The target was stringent starvation protein A from Gammaproteobacteria: MILYSSPINLHSHRVRIVVAEKNIGVRIVQVRDGNLPPDIQLLNPYNTLPTLVDRELAVYHSRIIINYLDERFPQPPLMPVDPKRRAHFRLALHRIENDFYNLAARLDGQDGEVEKRQLREAMIEVSEAVESSRFFLGDEFSLVDCSLAPVLWRLRSYGIDPGPRAEALYGYMRRVFGRPSFMEGLSELERDMRPLAA

The starting nanobody, numbered sequentially along its chain, was: QWQLVESGGGLVQAGGSLRLSCTASGFSNGILAMGWYRQTAGNEREWVAAIIGRDYTNYADSVKGRFTISRDNAKNTVYLQMNSLKPEDTAVYYCAAFGLPSRDFPGELFYWGQGTPVTVSS

Backbone model:
């Protein structure tokens, strides 16, 4: 199994966290910006990272990759068994991409004051969600937490401070970042970032 | 020893058709994906089409609806049917393959053919 990964982008970080959580034997090929192998489009027509190769299968798009890994390596489970709960968690994964990842992408190279405010307000919602549960949407660590963690890790880099009303969020970040798997999933470039909580 | 051999290139008038072939040999664990790239003088190679596994196909936007990629696994051969050819399709066309890792080939996964020239005259 081979993972073509960006050392810096959110989507690749998300997949590396899942790989670490499941202790998957995978060869990670770190692909830096401007050094993208021209032949990756043989596997992924969108020319994007991450791209996963598993024997006779090429899979791209980080949400599809993490769901594939959770099904292929069922232990530890990162999704609920009940179909209605699975649908709710999949909806949360979809919203994280559309709302969080897309906002973060618009911050690059622009004065993103609207995007910063929207992302800050989204962080307050996450903080409210983790006031009554250990992790997002429940007391068990899931693909939703794996998907939130890369955004949370970068909040200082985005210039976003959720403020004192988000105390539960800081507690949540310490729980997620304190996992051995999270630290194992960091690239060298990500280890150089300075998170709001350590 | 692995080998990728292209054929079927040549000169054709605009609106015409060509069929390229690429035959693979020496891949003991098989080939996950095969495809075509093209290169004009002074430019980087650009992706044209790929076939993954038996029949999962993808195309660059510039060739969708005009080119068709197919694969004959019995002959380890990939084909590119190029219809409604335009002068801007003039390039050297390269076969590419992604080989499955094996004891014999633990390092290299992406492989290139020698190229076959295609010229489309107006």
């Amino acid at each position: 199994m081979i993972l073509y990964s960006s050392p810096i982008n959110l989507h690749s970080h998300r997949v590396r966290i899942v790989v670490a959580e499941k202790n998957i034997g995978v060869r990670i090929v770190q692909v830096r910006d401007g050094n993208l192998p021209p032949d990756i489009q043989l596997l992924n027509p969108y020319n994007t990272l991450p791209t996963l190769v598993d024997r006779e299968l090429a899979v791209y798009h980080s949400r599809i990759i993490i769901n594939y890994l959770d099904e292929r390596f069922p232990q530890p489970p990162l999704m609920p068994v009940d179909p209605k709960r699975r649908a709710h968690f999949r909806l949360a994964l979809h919203r994280i991409e559309n709302d969080f990842y897309n906002l973060a992408a618009r911050l690059d190279g622009q004065d993103g004051e609207v995007e910063k405010r929207q992302l800050r307000e989204a962080m307050i919602e996450v903080s409210e969600a983790v006031e009554s549960s250990r992790f997002f949407l429940g007391d068990e660590f899931s693909l939703v937490d794996c998907s939130l963690a890369p955004v949370l890790w970068r909040l200082r880099s985005y210039g976003i401070d959720p403020g004192p009303r988000a105390e539960a969020l800081y507690g949540y970040m310490r729980r997620v970042f304190g996992r051995p798997s999270f630290m194992e999933g960091l690239s060298e470039l990500e280890r150089d970032m300075r998170p709001l909580a350590a | 020893q692995w080998q990728l051999v292209e054929s079927g290139g040549g000169l054709v008038q605009a609106g015409g058709s060509l069929r390229l072939s690429c035959t693979a040999s020496g891949f003991s664990n098989g080939i996950l994906a095969m495809g075509w790239y093209r290169q004009t003088a002074g430019n980087e190679r650009e992706w044209v089409a790929a076939i993954i596994g038996r029949d999962y196909t993808n195309y660059a936007d510039s060739v969708k609806g005009r080119f068709t990629i197919s694969r004959d696994n019995a002959k380890n051969t990939v084909y590119l049917q190029m219809n409604s050819l335009k002068p801007e399709d003039t390039a050297v066309y390269y076969c590419a393959a992604f080989g499955l890792p094996s004891r014999d080939f633990p390092g290299e996964l992406f492989y290139w053919g020698q190229g076959t020239p295609v010229t489309v005259s107006s």

Every structure and binding outcome here was computed, and nothing was measured.

The first mutant, p.Asn58Ser + p.Ala97Glu, was predicted to bind far worse than the starting template. Binder Asn58 in CDR2 had rested on target Pro45, while Ala97 in CDR3 had grazed target Leu42. The mutant could not be placed reliably, so neither mutation could be singled out.

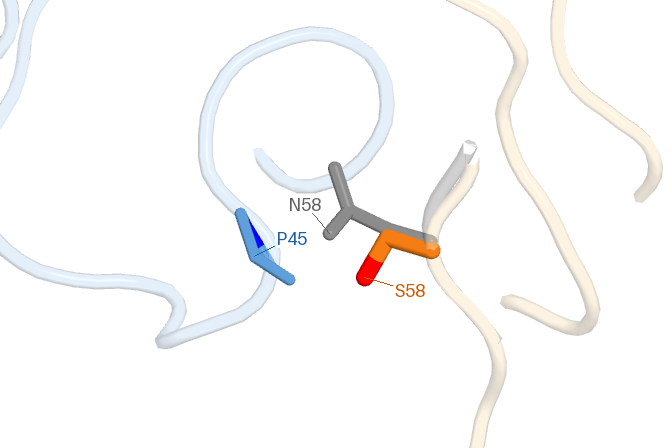
The p.Asn58Ser mutation is overlaid on the template's pose near target Pro45, with the old side chain gray, the new one orange and the target's residues blue. Each close-up shows one of several predicted models, with close polar atoms joined by dashes; the text goes by what most predictions agree on, which may be fewer bonds.

For p.Leu109Lys + p.Phe110Asn, a large loss was predicted. In the template's CDR3, Leu109 had touched target Ile2, and Phe110 had lain against target Tyr4 and Asp39. No dependable pose emerged, perhaps because polar side chains could not replace that hydrophobic packing.

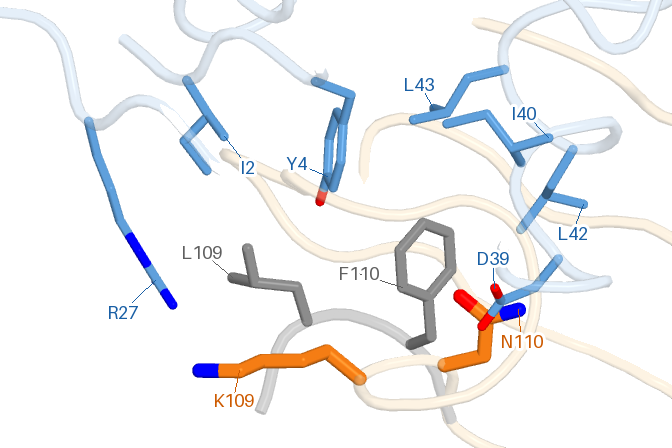
Both p.Leu109Lys and p.Phe110Asn are overlaid on the template's pose near target Ile2, Tyr4 and Asp39.

The CDR3 pair p.Phe98Met + p.Leu100Ile was predicted to boost binding and became the template. Met98 kept the phenylalanine's contact with target Leu43 but exchanged target Val53 for Tyr4. Ile100 stayed against target Arg55 and also reached Glu56. Elsewhere, binder Leu32, Pro101 and Trp112 picked up target Leu43, Arg55 and Pro38, respectively, while binder Tyr37 let go of target Asp39, and binder Phe110 of target Tyr4. The gain may have reflected this broad repacking, and neither mutation could be credited alone.

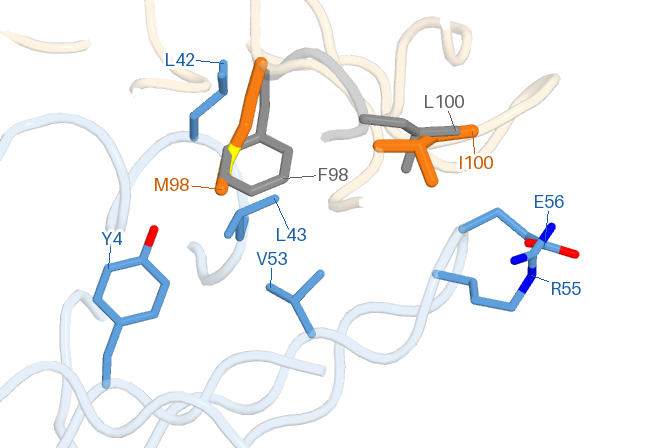
The p.Phe98Met + p.Leu100Ile pair is shown with target Tyr4, Leu43, Val53, Arg55 and Glu56.

With p.Ser28Thr + p.Gly30Ser, the modelled interaction got weaker. Neither CDR1 position held a steady contact with the target before or after, so the contacts did not explain the loss.

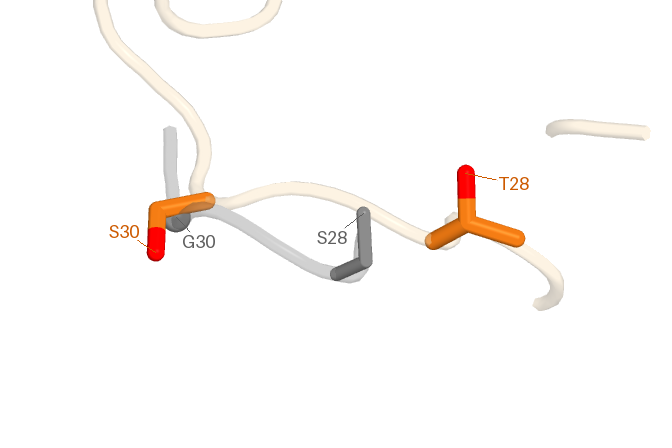
The p.Ser28Thr + p.Gly30Ser pair is shown with no target residue close enough to draw.

Combining p.Pro106Ala + p.Phe110Pro in CDR3 was predicted to diminish binding sharply. The backbone hydrogen bond from binder position 106 to target Arg27 gave way to simple packing. Phe110 had covered target Pro38, Asp39 and Leu42, whereas the smaller proline reached only Leu42. Binder Pro101 and Trp112 also lost their hold on target Arg55 and Pro38, suggesting a disturbance along the loop.

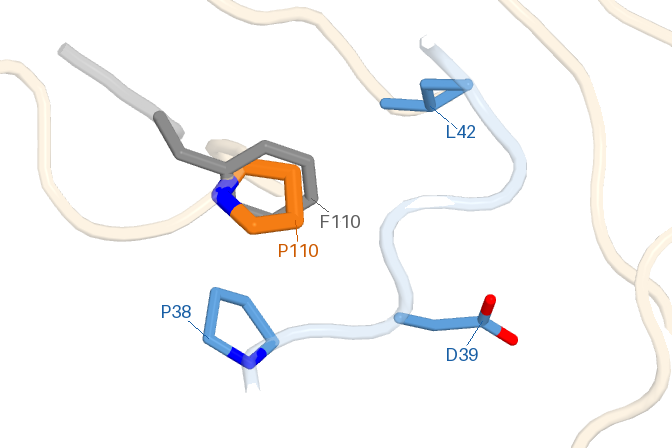
The p.Phe110Pro mutation is shown with target Pro38, Asp39 and Leu42.

The single mutation p.Ala33Ile was predicted to be very harmful. Ala33 in CDR1 had sat against Leu42 on a target helix, and the mutant had no trustworthy pose. The space there was probably too tight for a larger, branched side chain.

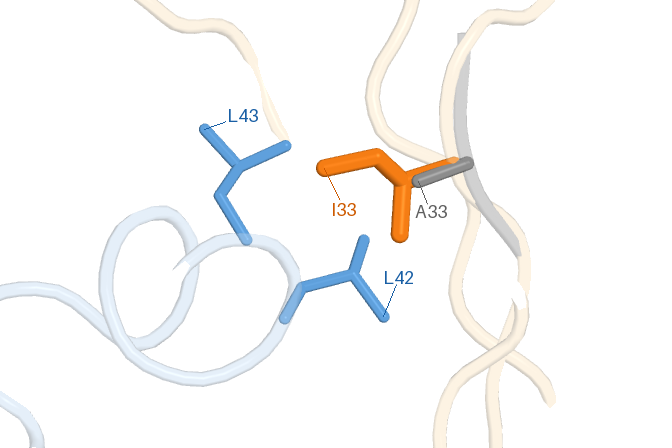
The p.Ala33Ile mutation is overlaid on the template's pose beside target Leu42 and Leu43.

In CDR2, p.Ile52Val brought a predicted gain and was carried forward. Valine packed against target Leu43 just as isoleucine had. Being one carbon smaller, it may have fitted more comfortably, although the unchanged contacts offered no explanation.

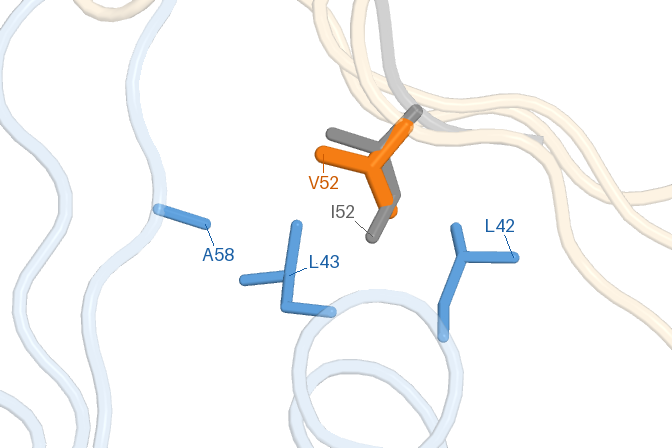
The p.Ile52Val mutation is shown with target Leu42, Leu43 and Ala58.

The mutant p.Tyr56Arg + p.Ile100Arg was predicted to bind much worse. Tyr56 in CDR2 had hydrogen-bonded to target Tyr60, and binder Ile100 had lain against target Arg55 and Glu56. A positive charge beside Arg55 might have been repelled, but with two mutations and no reliable pose, this remained conjecture.

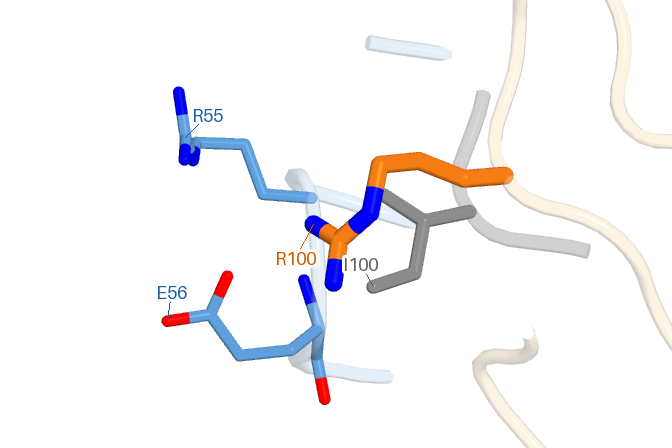
The p.Ile100Arg mutation is overlaid on the template's pose near target Arg55 and Glu56.

With p.Asn58Leu + p.Ile100Trp, the modelled interaction became far weaker. The original residues had met target Pro45 and the Arg55–Glu56 loop, respectively, and the mutant's placement was uncertain. Tryptophan may have been too bulky for that loop, though losing the polar asparagine could also have mattered.

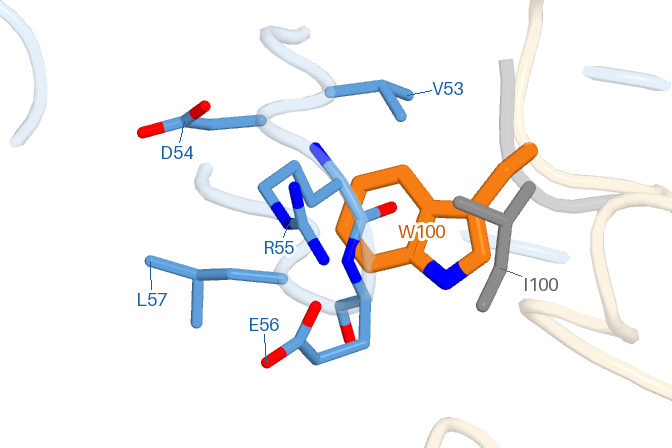
The p.Ile100Trp mutation is overlaid on the template's pose beside target Val53 through Leu57.

The pairing p.Tyr56Ser + p.Phe110Pro was predicted to diminish binding. The short Ser56 lost the hydrogen bond to target Tyr60, and Pro110 again retained only target Leu42. Binder Met98, Pro106 and Trp112 also parted from target Tyr4, Arg27 and Pro38, respectively. Both mutants containing Pro110 had thus fared worse, which cast suspicion on the proline without isolating it.

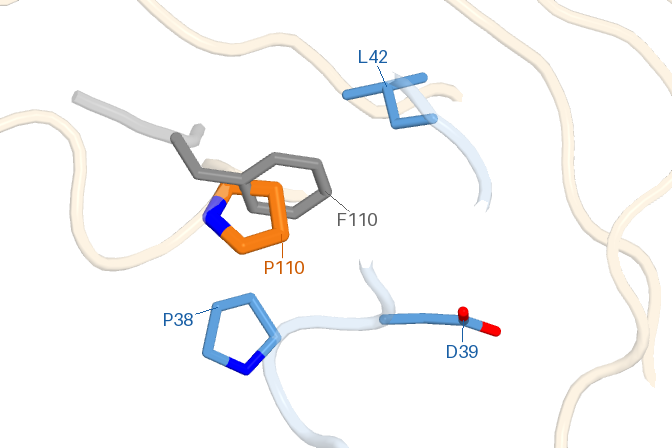
Target Pro38, Asp39 and Leu42 are drawn around p.Phe110Pro.

On its own, p.Phe110Arg produced a large predicted loss. Arginine made no steady contact where the phenyl ring had covered target Pro38, Asp39 and Leu42. Binder Tyr37 traded its hydrogen bond to the backbone of target Leu42 for packing, while binder Val52 and Met98 lost target Leu43 and Tyr4, respectively. This helical patch appeared to suit a broad, nonpolar ring much better than a flexible, charged chain.

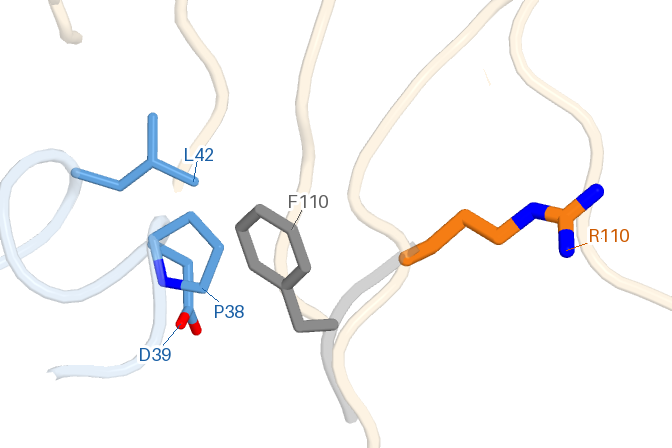
The p.Phe110Arg mutation is shown with target Pro38, Asp39 and Leu42.

The CDR3 mutation p.Met98Tyr was predicted to be helpful and joined the template. Tyrosine kept methionine's contacts with target Tyr4 and Leu43, added target Asp39 and Val53, and formed a hydrogen bond to Tyr4. Its ring probably filled the space between the target's helix and strands more completely.

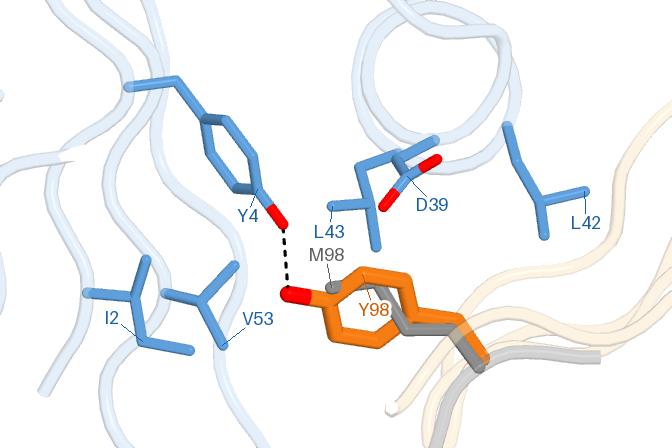
The p.Met98Tyr mutation is shown with target Tyr4, Asp39, Leu43 and Val53.

Predicted binding was about the same after p.Asp104Asn, which was not kept. Neither side chain at this CDR3 position engaged the target steadily, so the negative charge seemed to matter little.

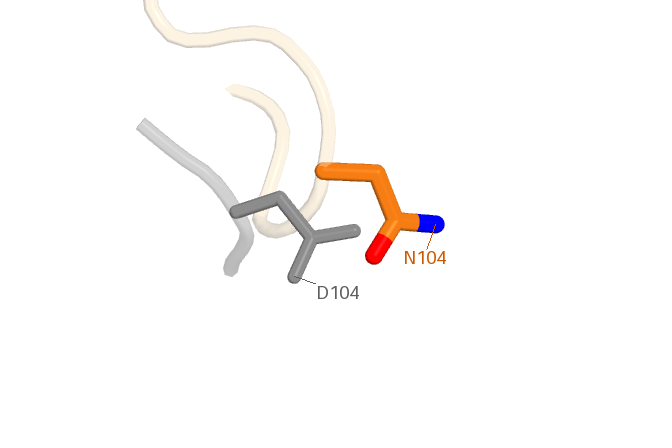
The p.Asp104Asn mutation is shown with no target residue within drawing range.

Next door, p.Phe105Asp was predicted to be harmless, and the template stayed as it was. Phenylalanine had leaned on target Arg27, and aspartate formed no lasting contact despite its complementary charge. That packing was apparently dispensable.

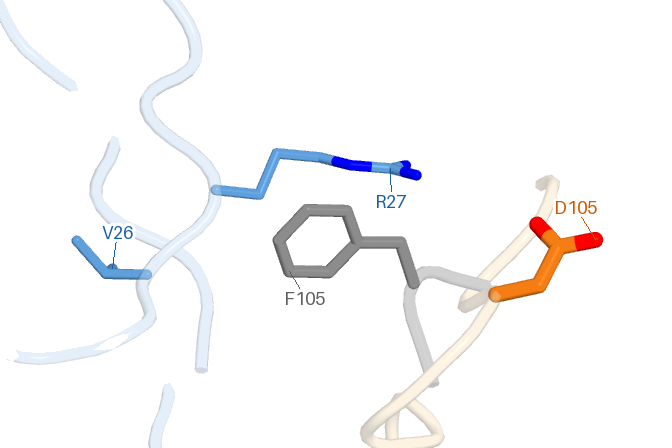
The p.Phe105Asp mutation is shown with target Val26 and Arg27.

The mutation p.Ala97Trp was predicted to diminish binding greatly. Alanine had only brushed target Leu42, and tryptophan found no steady partner on the target. The pose shifted, separating binder Leu32 from target Leu57 and binder Trp47 from target Pro45. The large ring may have disrupted the nanobody's own packing at the base of CDR3.

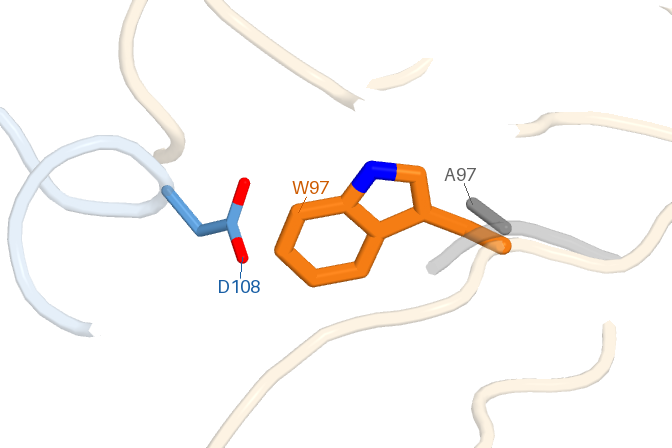
The p.Ala97Trp mutation is shown with target Asp108, with the template laid onto the mutant's pose.

Together, p.Ala97Ser + p.Tyr98Phe left the modelled interaction about as strong as before and were not adopted. Ser97 grazed target Leu42 as alanine had. Phe98 kept all of tyrosine's packing partners without the hydrogen bond to target Tyr4, and binder Leu32 lost target Leu57. Unless the two mutations offset each other, the ring at position 98 mattered more than its hydroxyl.

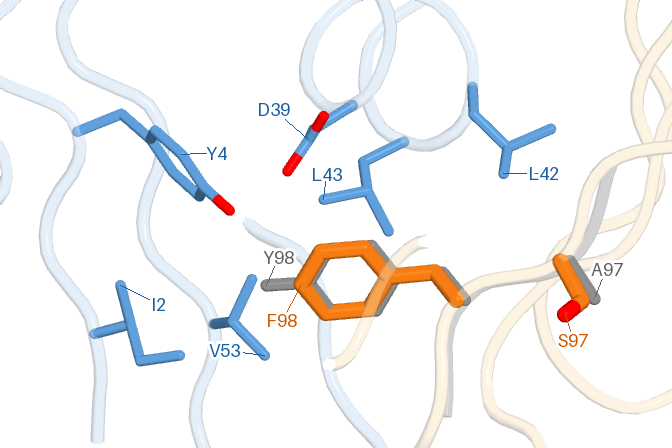
The p.Ala97Ser + p.Tyr98Phe pair is shown with target Tyr4, Asp39, Leu42, Leu43 and Val53.

For p.Leu32Phe + p.Ile100Arg, the prediction was much worse binding. Leu32 in CDR1 had nestled among target Leu43, Glu56 and Leu57, while binder Ile100 had met target Arg55 and Glu56. As with the earlier mutant containing Arg100, no convincing pose was found. Crowding at position 32, charge at position 100 or both could have been responsible.

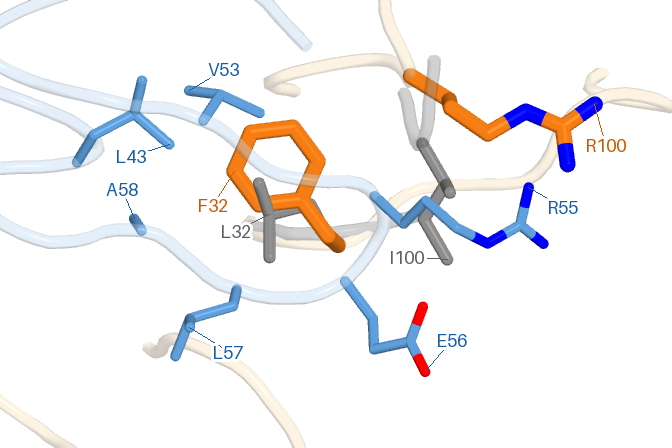
The p.Leu32Phe + p.Ile100Arg pair is overlaid on the template's pose near target Leu43, Arg55, Glu56 and Leu57.

The mutation p.Phe105Tyr was predicted to be neutral and was left out. Like aspartate, tyrosine gave up the contact with target Arg27, supporting the inference that this side chain contributed little.

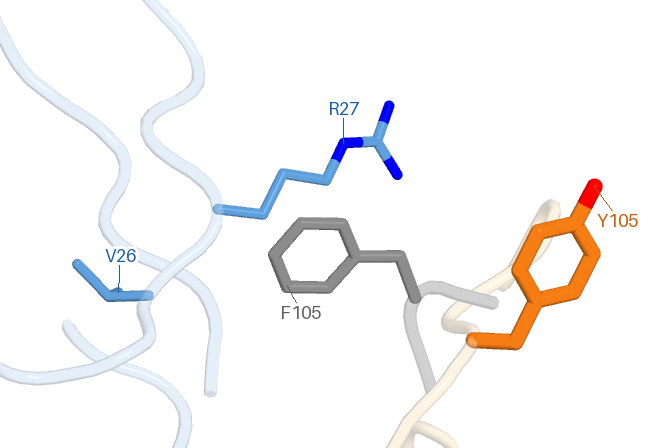
The p.Phe105Tyr mutation is shown with target Val26 and Arg27.

The best design overall differed from the start by p.Ile52Val + p.Phe98Tyr + p.Leu100Ile and was predicted to bind far better, with a confidently modelled interface. Its sequence was: QWQLVESGGGLVQAGGSLRLSCTASGFSNGILAMGWYRQTAGNEREWVAAIVGRDYTNYADSVKGRFTISRDNAKNTVYLQMNSLKPEDTAVYYCAAYGIPSRDFPGELFYWGQGTPVTVSS

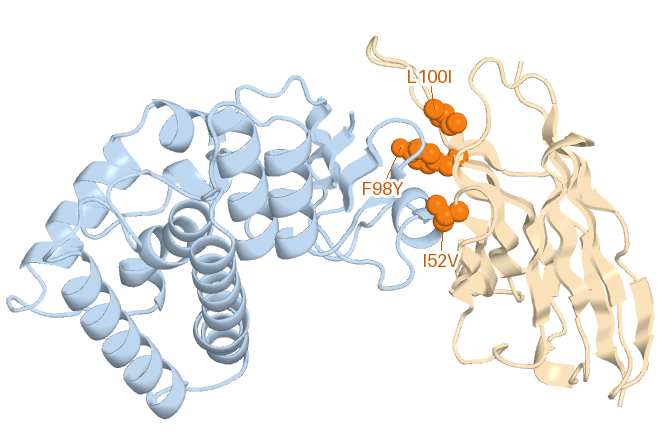
The whole final complex is shown with the target pale blue, the binder pale orange and the side chains that differ from the start as orange spheres.

The predictions favored a binder that covered the target's helix from Pro38 to Leu43, and the neighboring strands, with mostly nonpolar side chains. In CDR3, this meant phenylalanine at 110, an aromatic ring at 98 reaching target Tyr4 and Val53, and a medium aliphatic residue such as isoleucine at 100 against target Arg55 and Glu56. Near target Leu42 and Leu43, compact binder residues were preferred: alanine at 33, valine at 52, and alanine or perhaps serine at 97.

The nanobody's framework residues Tyr37, Trp47 and Trp112 also lined the interface but were never varied, and its Leu32, Tyr56, Asn58 and Pro106 made contacts whose worth was tested only in paired mutations. Binder positions 104 and 105 tolerated the changes tried. The predictions argued against bulk at 33 or 97 and arginine at 110 and, less certainly, against proline or asparagine at 110 and arginine or tryptophan at 100.